Nanobody against a DUF6968 domain-containing protein from Xanthomonadaceae: design notes

The target is a DUF6968 domain-containing protein from Xanthomonadaceae, and the binder is a nanobody. Residues are numbered sequentially along each chain as shown.

Target sequence: MTERIAERSLQYAVRGGGQRKDLVIRIFSPFIVPVGSVNFEVDGVVAGCRWELEGLPEKVSDTTYGADSVQALQLAANIDGVLAALRDKYDFYFRSGEPYFED

Starting nanobody: QVQLQESGGGLEQAGDSLRLSCAASGLTSDNFGMGWFRQAPGKEREFVAYIRWFDGFTYYTNSVKGRFTISRDNAKNTVYLQMNSLKPEDTAVYYCARSDVLNIPTVEPLYDYWGQGTQVTVSS

Folding the sequences together gives this model.
Amino acid sequence: MTERIAERSLQYAVRGGGQRKDLVIRIFSPFIVPVGSVNFEVDGVVAGCRWELEGLPEKVSDTTYGADSVQALQLAANIDGVLAALRDKYDFYFRSGEPYFED
Amino acid sequence: QVQLQESGGGLEQAGDSLRLSCAASGLTSDNFGMGWFRQAPGKEREFVAYIRWFDGFTYYTNSVKGRFTISRDNAKNTVYLQMNSLKPEDTAVYYCARSDVLNIPTVEPLYDYWGQGTQVTVSS
């Protein structure tokens, strides 16, 4: 059973819309993928790590896979990369109100 | 700048095979993933398959696992989707896409570069 191991609370606004709303980012404990339990080709031991963004109008969550639990966690924890990829639709802020990204 | 061009779509019968190609230009590093998405008439675009460039890791949606294979040719900067045992429900416009975010294979909004799409039609 995967458990939440990390969380970050932010705010976002839709570009052009202006209203700020709550955003919560969660990362869950990595797990070893049993043979035959997943929908992809397995070349050996595979680990997964689930993450999610809660609060956006669209579903943004996934399981990131890696060669072991360390790699799966490292890749899943790249939350800044995920947020940066969404900047064409949203602006992100710390709860203090300051912009999350410096630009 | 990254540009993507799909080819290989067409009309097939159920049970047939078809290979789609996606030629990519402007690739600058190995830190990206490529995906295939599809959109059937009247439906939202959905994830089909993903390949991570630096290690070749692949991932598939449930409905195509065992039938479709995503692959790459690094020398040609080309991604392929081999579609075997086609079904009428595979009928859609297929899009090639690229994301520079390595921790998400299936989340459409995180793909920044898209091809124009190629039509695949499967009759019963």
């Amino acid at each position: 059973m995967t458990e939440r191991i990390a969380e970050r609370s932010l705010q976002y606004a839709v570009r052009g819309g202006g209203q700020r709303k709550d955003l919560v980012i969660r990362i869950f404990s990595p797990f070893i993928v049993p043979v035959g339990s997943v929908n992809f080709e397995v070349d050996g031991v595979v680990a997964g790590c689930r993450w999610e963004l809660e609060g956006l109008p669209e579903k943004v969550s996934d399981t990131t896979y890696g060669a072991d639990s360390v790699q799966a966690l490292q890749l899943a924890a790249n939350i800044d990369g995920v947020l940066a990829a969404l900047r064409d639709k949203y602006d992100f802020y710390f709860r203090s109100g300051e912009p999350y990204f410096e630009d | 700048q990254v540009q993507l061009q799909e080819s290989g779509g067409g009309l097939e019968q159920a049970g047939d095979s078809l290979r789609l190609s996606c030629a990519a230009s402007g690739l600058t590093s190995d830190n990206f993933g490529m995906g295939w998405f599809r959109q059937a008439p009247g439906k939202e675009r959905e994830f089909v398959a993903y390949i991570r460039w630096f290690d070749g890791f692949t991932y598939y949606t449930n409905s195509v696992k065992g039938r479709f294979t995503i692959s790459r040719d690094n020398a040609k900067n080309t991604v392929y989707l081999q579609m075997n045992s086609l079904k009428p429900e595979d009928t859609a416009v297929y899009y090639c896409a690229r994301s520079d975010v390595l921790n998400i294979p299936t989340v459409e909004p995180l793909y920044d570069y898209w091809g124009q799409g190629t039509q695949v039609t499967v009759s019963s």

Every structure and every binding outcome on this page was computed; nothing here was measured.

Step 1 was T106G, in the nanobody's CDR3. In the starting design T106 hydrogen-bonded to the target's D62 twice over, once through its backbone and once through its side chain. The T106G mutant was classed as affinity-reducing in the prediction, by a large margin, and the starting design stayed the incumbent. No reliable placement of the variant on the target came out of the modelling, so there are no new contacts to compare. Glycine has no side chain to hydrogen-bond with D62, and it makes the loop more flexible; either could plausibly have contributed.

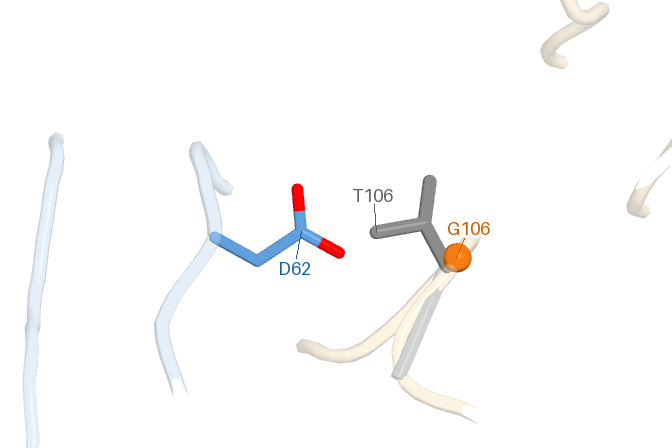
Close-up of T106G, with the old side chain in gray, the new residue in orange and the target's D62 in blue. The close-ups each come from a single predicted structure, whose polar contacts are dashed; the text follows the consensus of the predictions, so the two can differ.

Step 2 was V101F, near the start of CDR3. V101 packed against the target's G81 and V82. It seems that the V101F variant would bind the target much less strongly than the incumbent, so it was dropped. Again the model gave no trustworthy pose. Phenylalanine is hydrophobic like valine but considerably bulkier, so a likely reason is that this part of the interface lacks room for the ring.

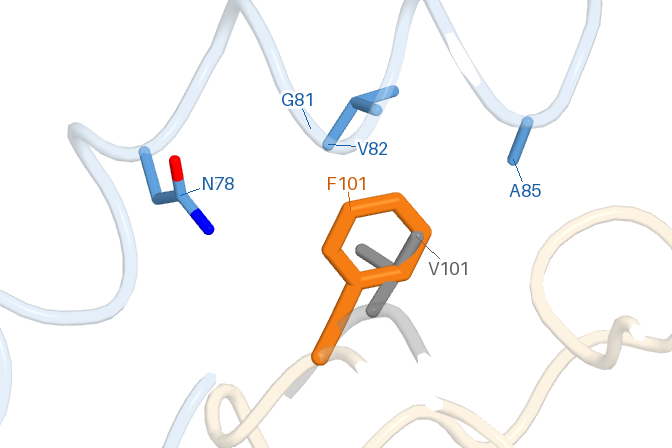
Close-up of V101F, with the target's N78, G81, V82 and A85.

Step 3 was P105I, in the middle of CDR3, where P105 packed against the target's D62. For the nanobody in complex with the target, P105I was predicted to be a strongly affinity-enhancing change, and it became the incumbent. I105 made a backbone hydrogen bond to D62 and packed on the target's Y65. Nearby, N103 gained packing on the target's N78 but lost its side-chain hydrogen bond to the backbone of L75. Proline is poorly suited to backbone hydrogen bonding, so the new bond to D62 is a reasonable candidate for the gain.

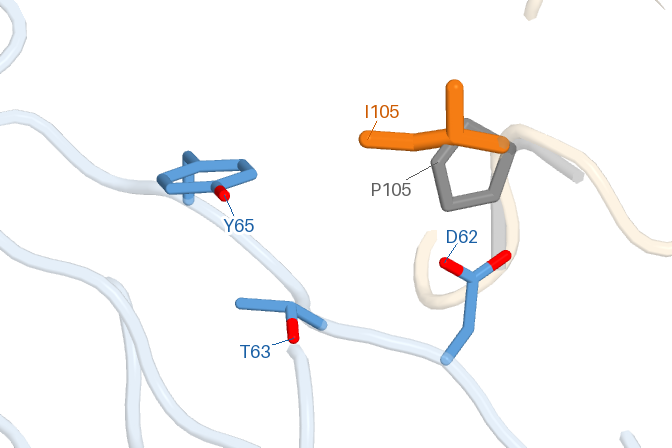
Close-up of P105I, with the target's D62, T63 and Y65.

Step 4 was P109I, towards the end of CDR3. P109 had only marginal contact with the target's E58 and K89. The P109I mutant was classed as affinity-enhancing in the prediction and was carried forward, giving an incumbent with P105I/P109I. I109 packed on the target's E58 and L86, while the neighbouring L110 lost its packing on A85. The likely benefit is extra hydrophobic contact, particularly with L86, from a position that had contributed little.

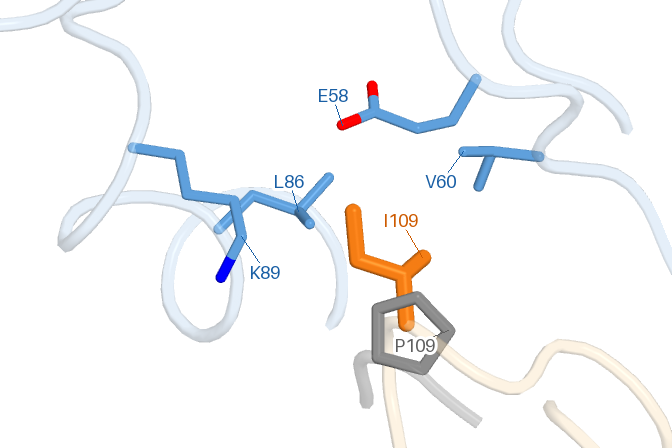
Close-up of P109I, with the target's E58, V60, L86 and K89.

Step 5 was Y59F, in CDR2, where Y59 packed on the target's Y65. It seems that the Y59F variant would bind about as strongly as the incumbent, which was kept. F59 packed on Y65 just as the tyrosine had. The two side chains differ only by a hydroxyl group, which had no recorded contact with the target, so its removal probably mattered little.

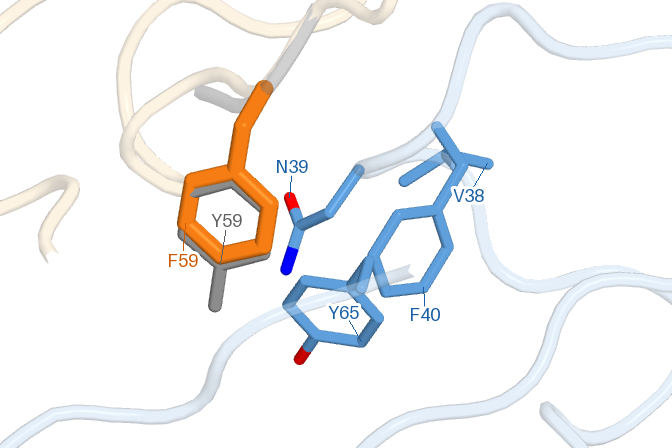
Close-up of Y59F, with the target's V38, N39, F40 and Y65.

Step 6 was I105P, which put the original proline back at a position where isoleucine now made a backbone hydrogen bond to the target's D62 and packed on Y65. For the nanobody in complex with the target, I105P was predicted to be a strongly affinity-reducing change, and the incumbent kept its isoleucine. P105 again packed on D62, without the hydrogen bond or the Y65 contact. This mirrors step 3, now with I109 present, and fits the same inference about the backbone bond.

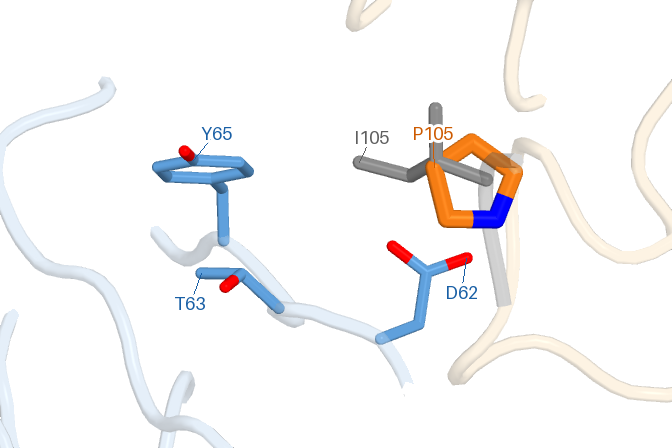
Close-up of I105P, with the target's D62, T63 and Y65.

Step 7 was V107F, also in CDR3. V107 packed on the target's V60 and D62. The V107F mutant was classed as affinity-reducing in the prediction, by a large margin, and was not kept. F107 packed on K59 and V60 but no longer on D62, and the neighbouring T106 lost its side-chain hydrogen bond to D62. The larger ring may have disturbed the contacts around D62.

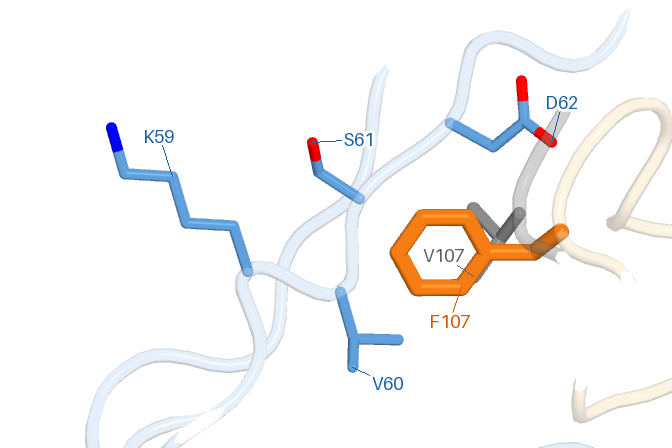
Close-up of V107F, with the target's K59, V60, S61 and D62.

Step 8 was N103T. N103, in CDR3, was the most connected residue of the incumbent: backbone hydrogen bonds to the target's W51 and T64, side-chain hydrogen bonds to the backbones of A76 and N78, and packing on W51, T64, L75, A76 and N78. It seems that the N103T variant would bind about as strongly as the incumbent, which stayed in place. T103 kept both backbone bonds, made a side-chain bond to the backbone of L75, and packed on W51, L75, A76 and V82. L110 also regained its packing on A85. Threonine is small and polar too, which may be why it could stand in.

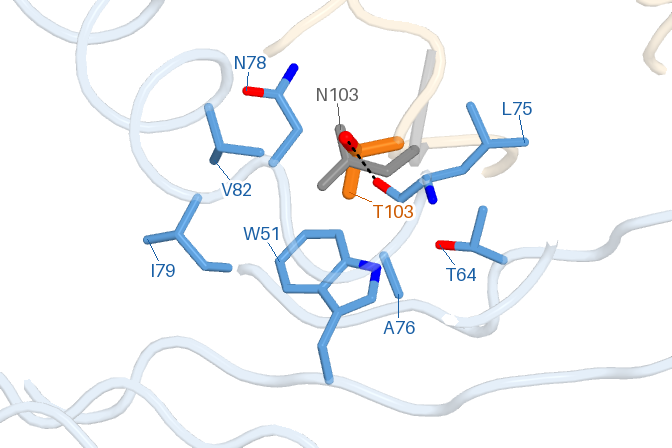
Close-up of N103T, with the target's W51, T64, L75, A76, N78, I79 and V82.

Step 9 was I104K, in CDR3, where I104 packed on the target's W51. For the nanobody in complex with the target, I104K was predicted to be a strongly affinity-reducing change, and it was dropped. K104 only grazed W51, D62 and A85. Elsewhere, T58 gained a backbone-to-backbone hydrogen bond with the target's N39 and R72 a salt bridge with E41, while K65 lost its packing on N39. The contacts do not clearly account for so large a drop.

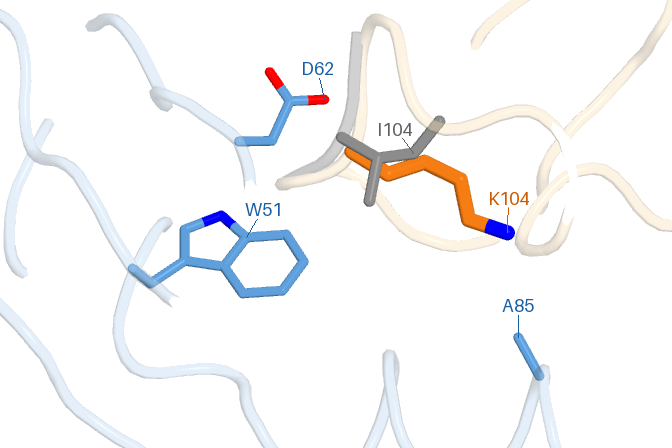
Close-up of I104K, with the target's W51, D62 and A85.

Step 10 was I104N, at the same position and replacing the same packing on W51. The I104N mutant was classed as affinity-enhancing in the prediction and was carried forward, making the incumbent P105I/P109I/I104N. N104 itself had only slight contact with W51 and D62. Around it, N103 gained a hydrogen bond to the side chain of the target's N78 but lost its bond to that residue's backbone and its own backbone bond to T64; L110 gained packing on W51. Packing by I104 on W51 was evidently not essential in the model, and a small, uncharged polar residue may simply suit this spot better than a long, charged one.

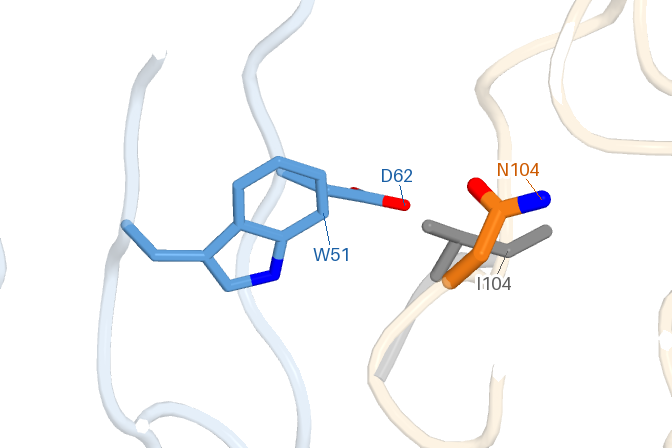
Close-up of I104N, with the target's W51 and D62.

Step 11 was L110D, late in CDR3. L110 packed on the target's W51, V82 and L86. It seems that the L110D variant would bind the target much less strongly than the incumbent, so it was rejected. The model found no dependable pose for it. A negative charge in place of a greasy side chain, facing largely hydrophobic residues, is a likely reason.

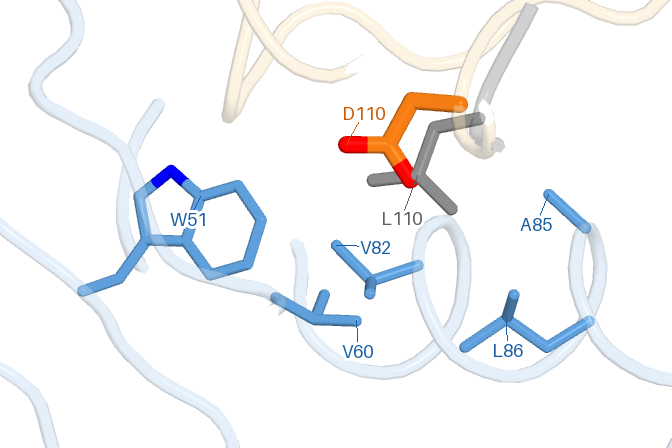
Close-up of L110D, with the variant laid onto the earlier design's pose beside the target's W51, V60, V82, A85 and L86.

Step 12 was T58L, in CDR2, where the side chain of T58 hydrogen-bonded to the backbone of the target's N39. For the nanobody in complex with the target, T58L was predicted to be an affinity-neutral change, and the incumbent was kept. L58 lost that bond and had only a slight contact with F40. The hydrogen bond therefore seems to add little in the model.

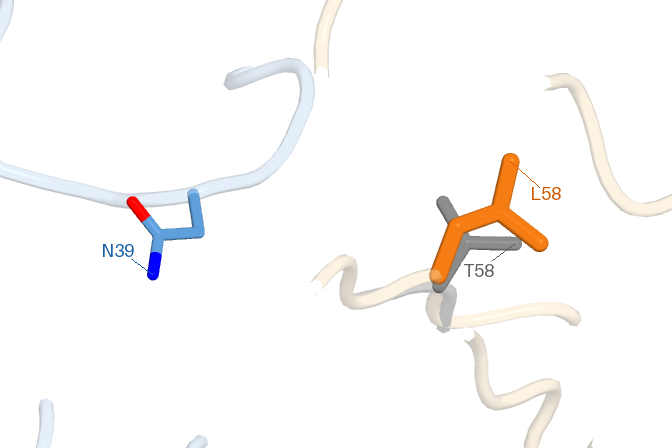
Close-up of T58L, with the target's N39.

Step 13 was N103L. In the incumbent, N103 made a backbone hydrogen bond to the target's W51, side-chain bonds to the backbone of A76 and to the side chain of N78, and packed on W51, T64, L75, A76 and N78. The N103L mutant was classed as affinity-neutral in the prediction and was not carried forward. L103 kept the backbone bond to W51 and packed on W51, T64, A76, N78 and V82, but made no side-chain hydrogen bonds. Hydrophobic packing may have made up for them.

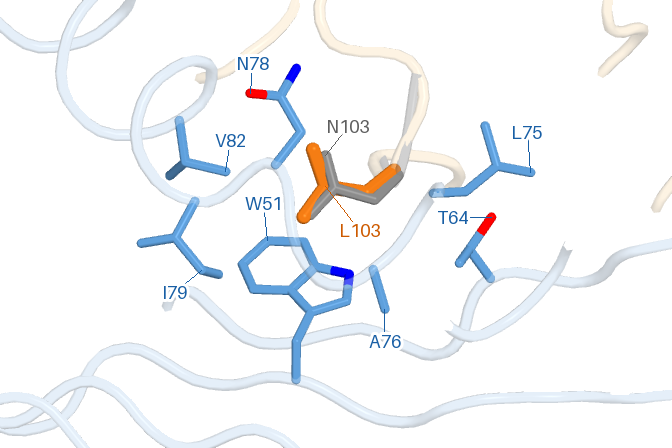
Close-up of N103L, with the target's W51, T64, L75, A76, N78, I79 and V82.

Step 14 was F54E, in CDR2. F54 made only a passing contact with the target's Q71. It seems that the F54E variant would bind about as strongly as the incumbent, which remained. E54 had no steady contact with the target. With so little at stake before the change, a small effect is unsurprising.

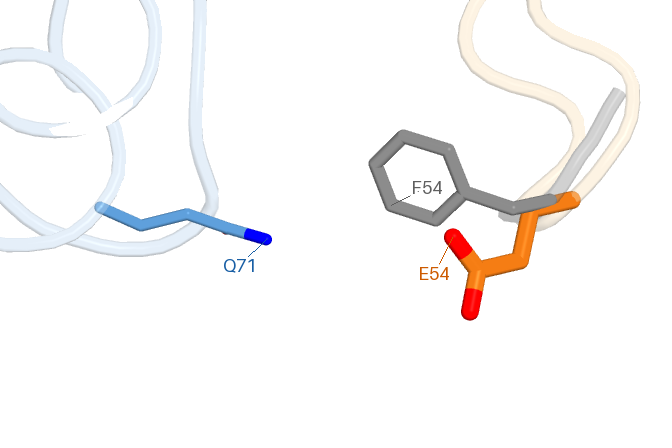
Close-up of F54E, with the target's Q71.

Step 15 was I105V, at the position where I105 made its backbone hydrogen bond to the target's D62 and packed on Y65. For the nanobody in complex with the target, I105V was predicted to be an affinity-neutral change, and isoleucine stayed. V105 kept the bond to D62 but lost the packing on Y65. N103 regained its backbone bond to T64 and its side-chain bond to the backbone of N78, but lost packing on L75; L110 lost its packing on W51. The retained D62 bond is the feature valine shares with isoleucine and not with proline, which may explain why valine was tolerated.

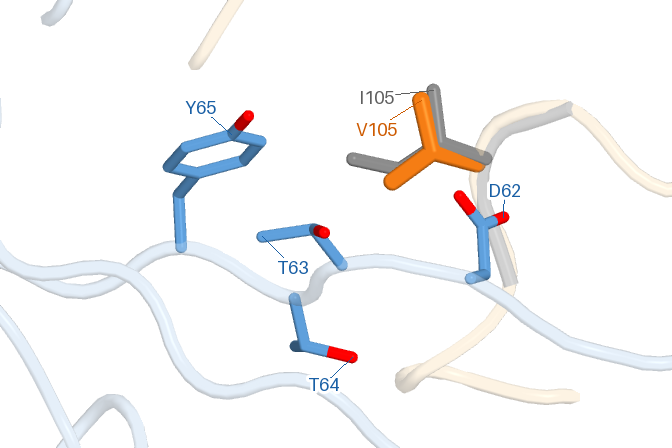
Close-up of I105V, with the target's D62, T63, T64 and Y65.

Step 16 was R52Y, in CDR2, where the side chain of R52 hydrogen-bonded to the backbone of the target's Y65. The R52Y mutant was classed as affinity-reducing in the prediction, and R52 was kept. Y52 made no steady contact with the target. N103 regained its backbone bond to T64 but lost packing on A76, and V101 lost packing on G81. Loss of the arginine's hydrogen bond is a likely part of the cost.

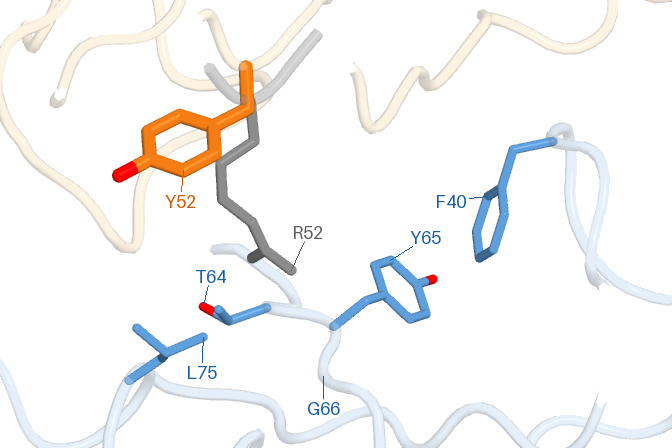
Close-up of R52Y, with the target's F40, T64, Y65, G66 and L75.

Step 17 was N103Y, replacing the same set of N103 contacts as in step 13. It seems that the N103Y variant would bind the target much less strongly than the incumbent, so it was dropped. Y103 kept the backbone bond to W51 and packed on T64, L75 and N78, but lost its packing on W51 and A76 and both side-chain bonds; V101 also lost G81. Leucine had lost those side-chain bonds without a predicted penalty, so the bulk of the tyrosine is the likelier problem.

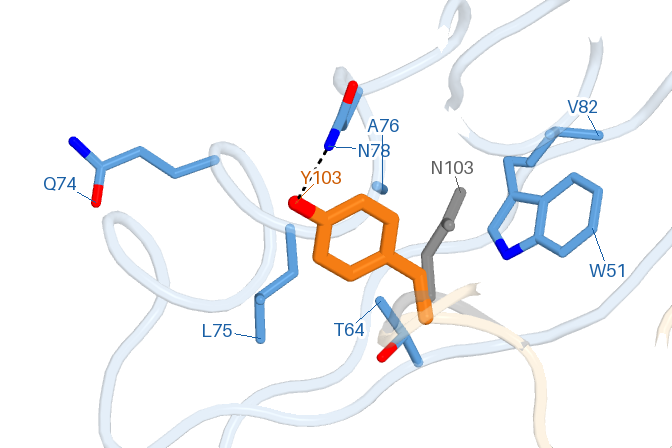
Close-up of N103Y, with the target's W51, T64, Q74, L75, A76, N78 and V82.

Step 18 was L110F, where L110 packed on the target's W51, V82 and L86. For the nanobody in complex with the target, L110F was predicted to be an affinity-reducing change, and the leucine stayed. F110 packed on all three and on V60 and A85 as well, while V101 lost G81. More contacts did not bring a better result; the larger ring may fit at its neighbours' expense.

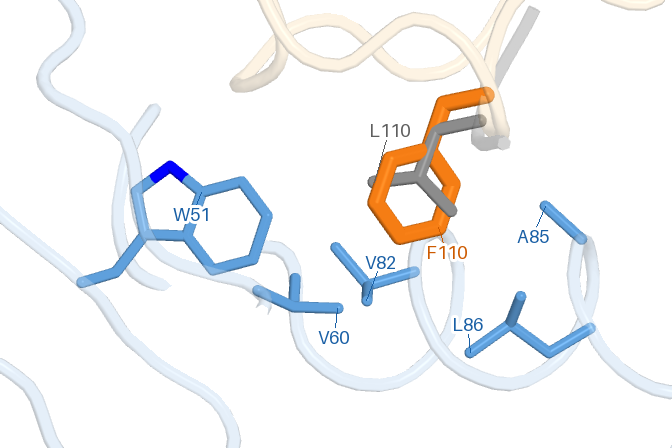
Close-up of L110F, with the target's W51, V60, V82, A85 and L86.

Step 19 was L102V, in CDR3, where L102 made slight contact with the target's T64, L75 and N78. The L102V mutant was classed as affinity-neutral in the prediction, and the incumbent was left unchanged. V102 packed on L75 and N78. Both side chains are hydrophobic and neither appears to be decisive here.

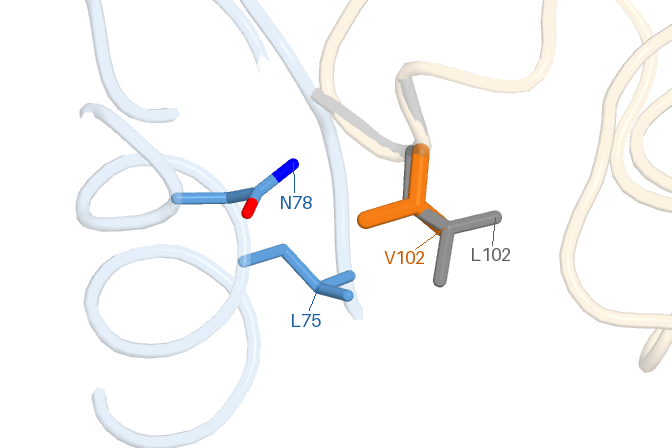
Close-up of L102V, with the target's L75 and N78.

The best design overall was therefore the step 10 incumbent, P105I/P109I/I104N, predicted to bind far more strongly than the starting nanobody.

Final nanobody: QVQLQESGGGLEQAGDSLRLSCAASGLTSDNFGMGWFRQAPGKEREFVAYIRWFDGFTYYTNSVKGRFTISRDNAKNTVYLQMNSLKPEDTAVYYCARSDVLNNITVEILYDYWGQGTQVTVSS

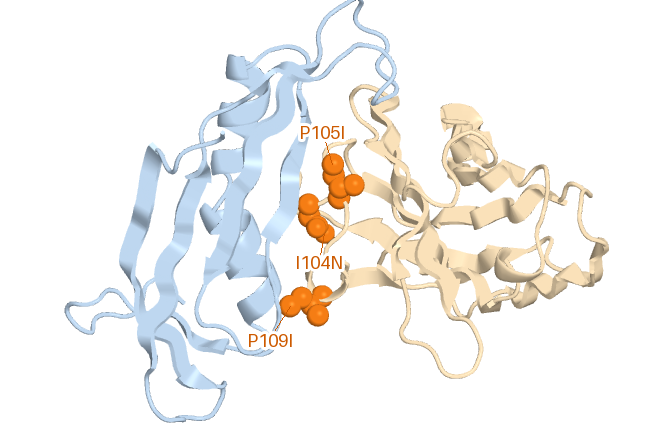
The whole final complex, with the target in pale blue, the nanobody in pale orange and the side chains that differ from the start as orange spheres.

What the predictions favor for this target is a CDR3 that combines hydrogen bonds to D62 with compact hydrophobic contacts. At 105, isoleucine or valine is preferred to proline, probably because both make the backbone bond to D62. T106 is best kept, since it bonds to D62 through backbone and side chain, though only glycine was tried in its place. Position 109 gains from isoleucine, which reaches E58 and L86.

Size matters as much as greasiness. Against G81 and V82, V101 is preferred to phenylalanine, as is V107 beside V60 and D62. L110, facing W51, V82 and L86, should stay a leucine: aspartate was predicted to be much worse and phenylalanine moderately worse. Position 103 accepts asparagine, threonine or leucine but not tyrosine, so its side-chain hydrogen bonds look replaceable while excess bulk does not. At 104, asparagine is favored over isoleucine and lysine is to be avoided, though the contacts do not fully explain why.

In CDR2, R52 is worth keeping for its bond to the backbone of Y65, and an aromatic residue at 59 can pack on Y65 with or without its hydroxyl. Positions 54, 58 and 102 tolerated the single change tried at each, so they look like freer places to vary. The main things to avoid are large rings in the tight parts of CDR3, charge at 104 or 110, and proline at 105.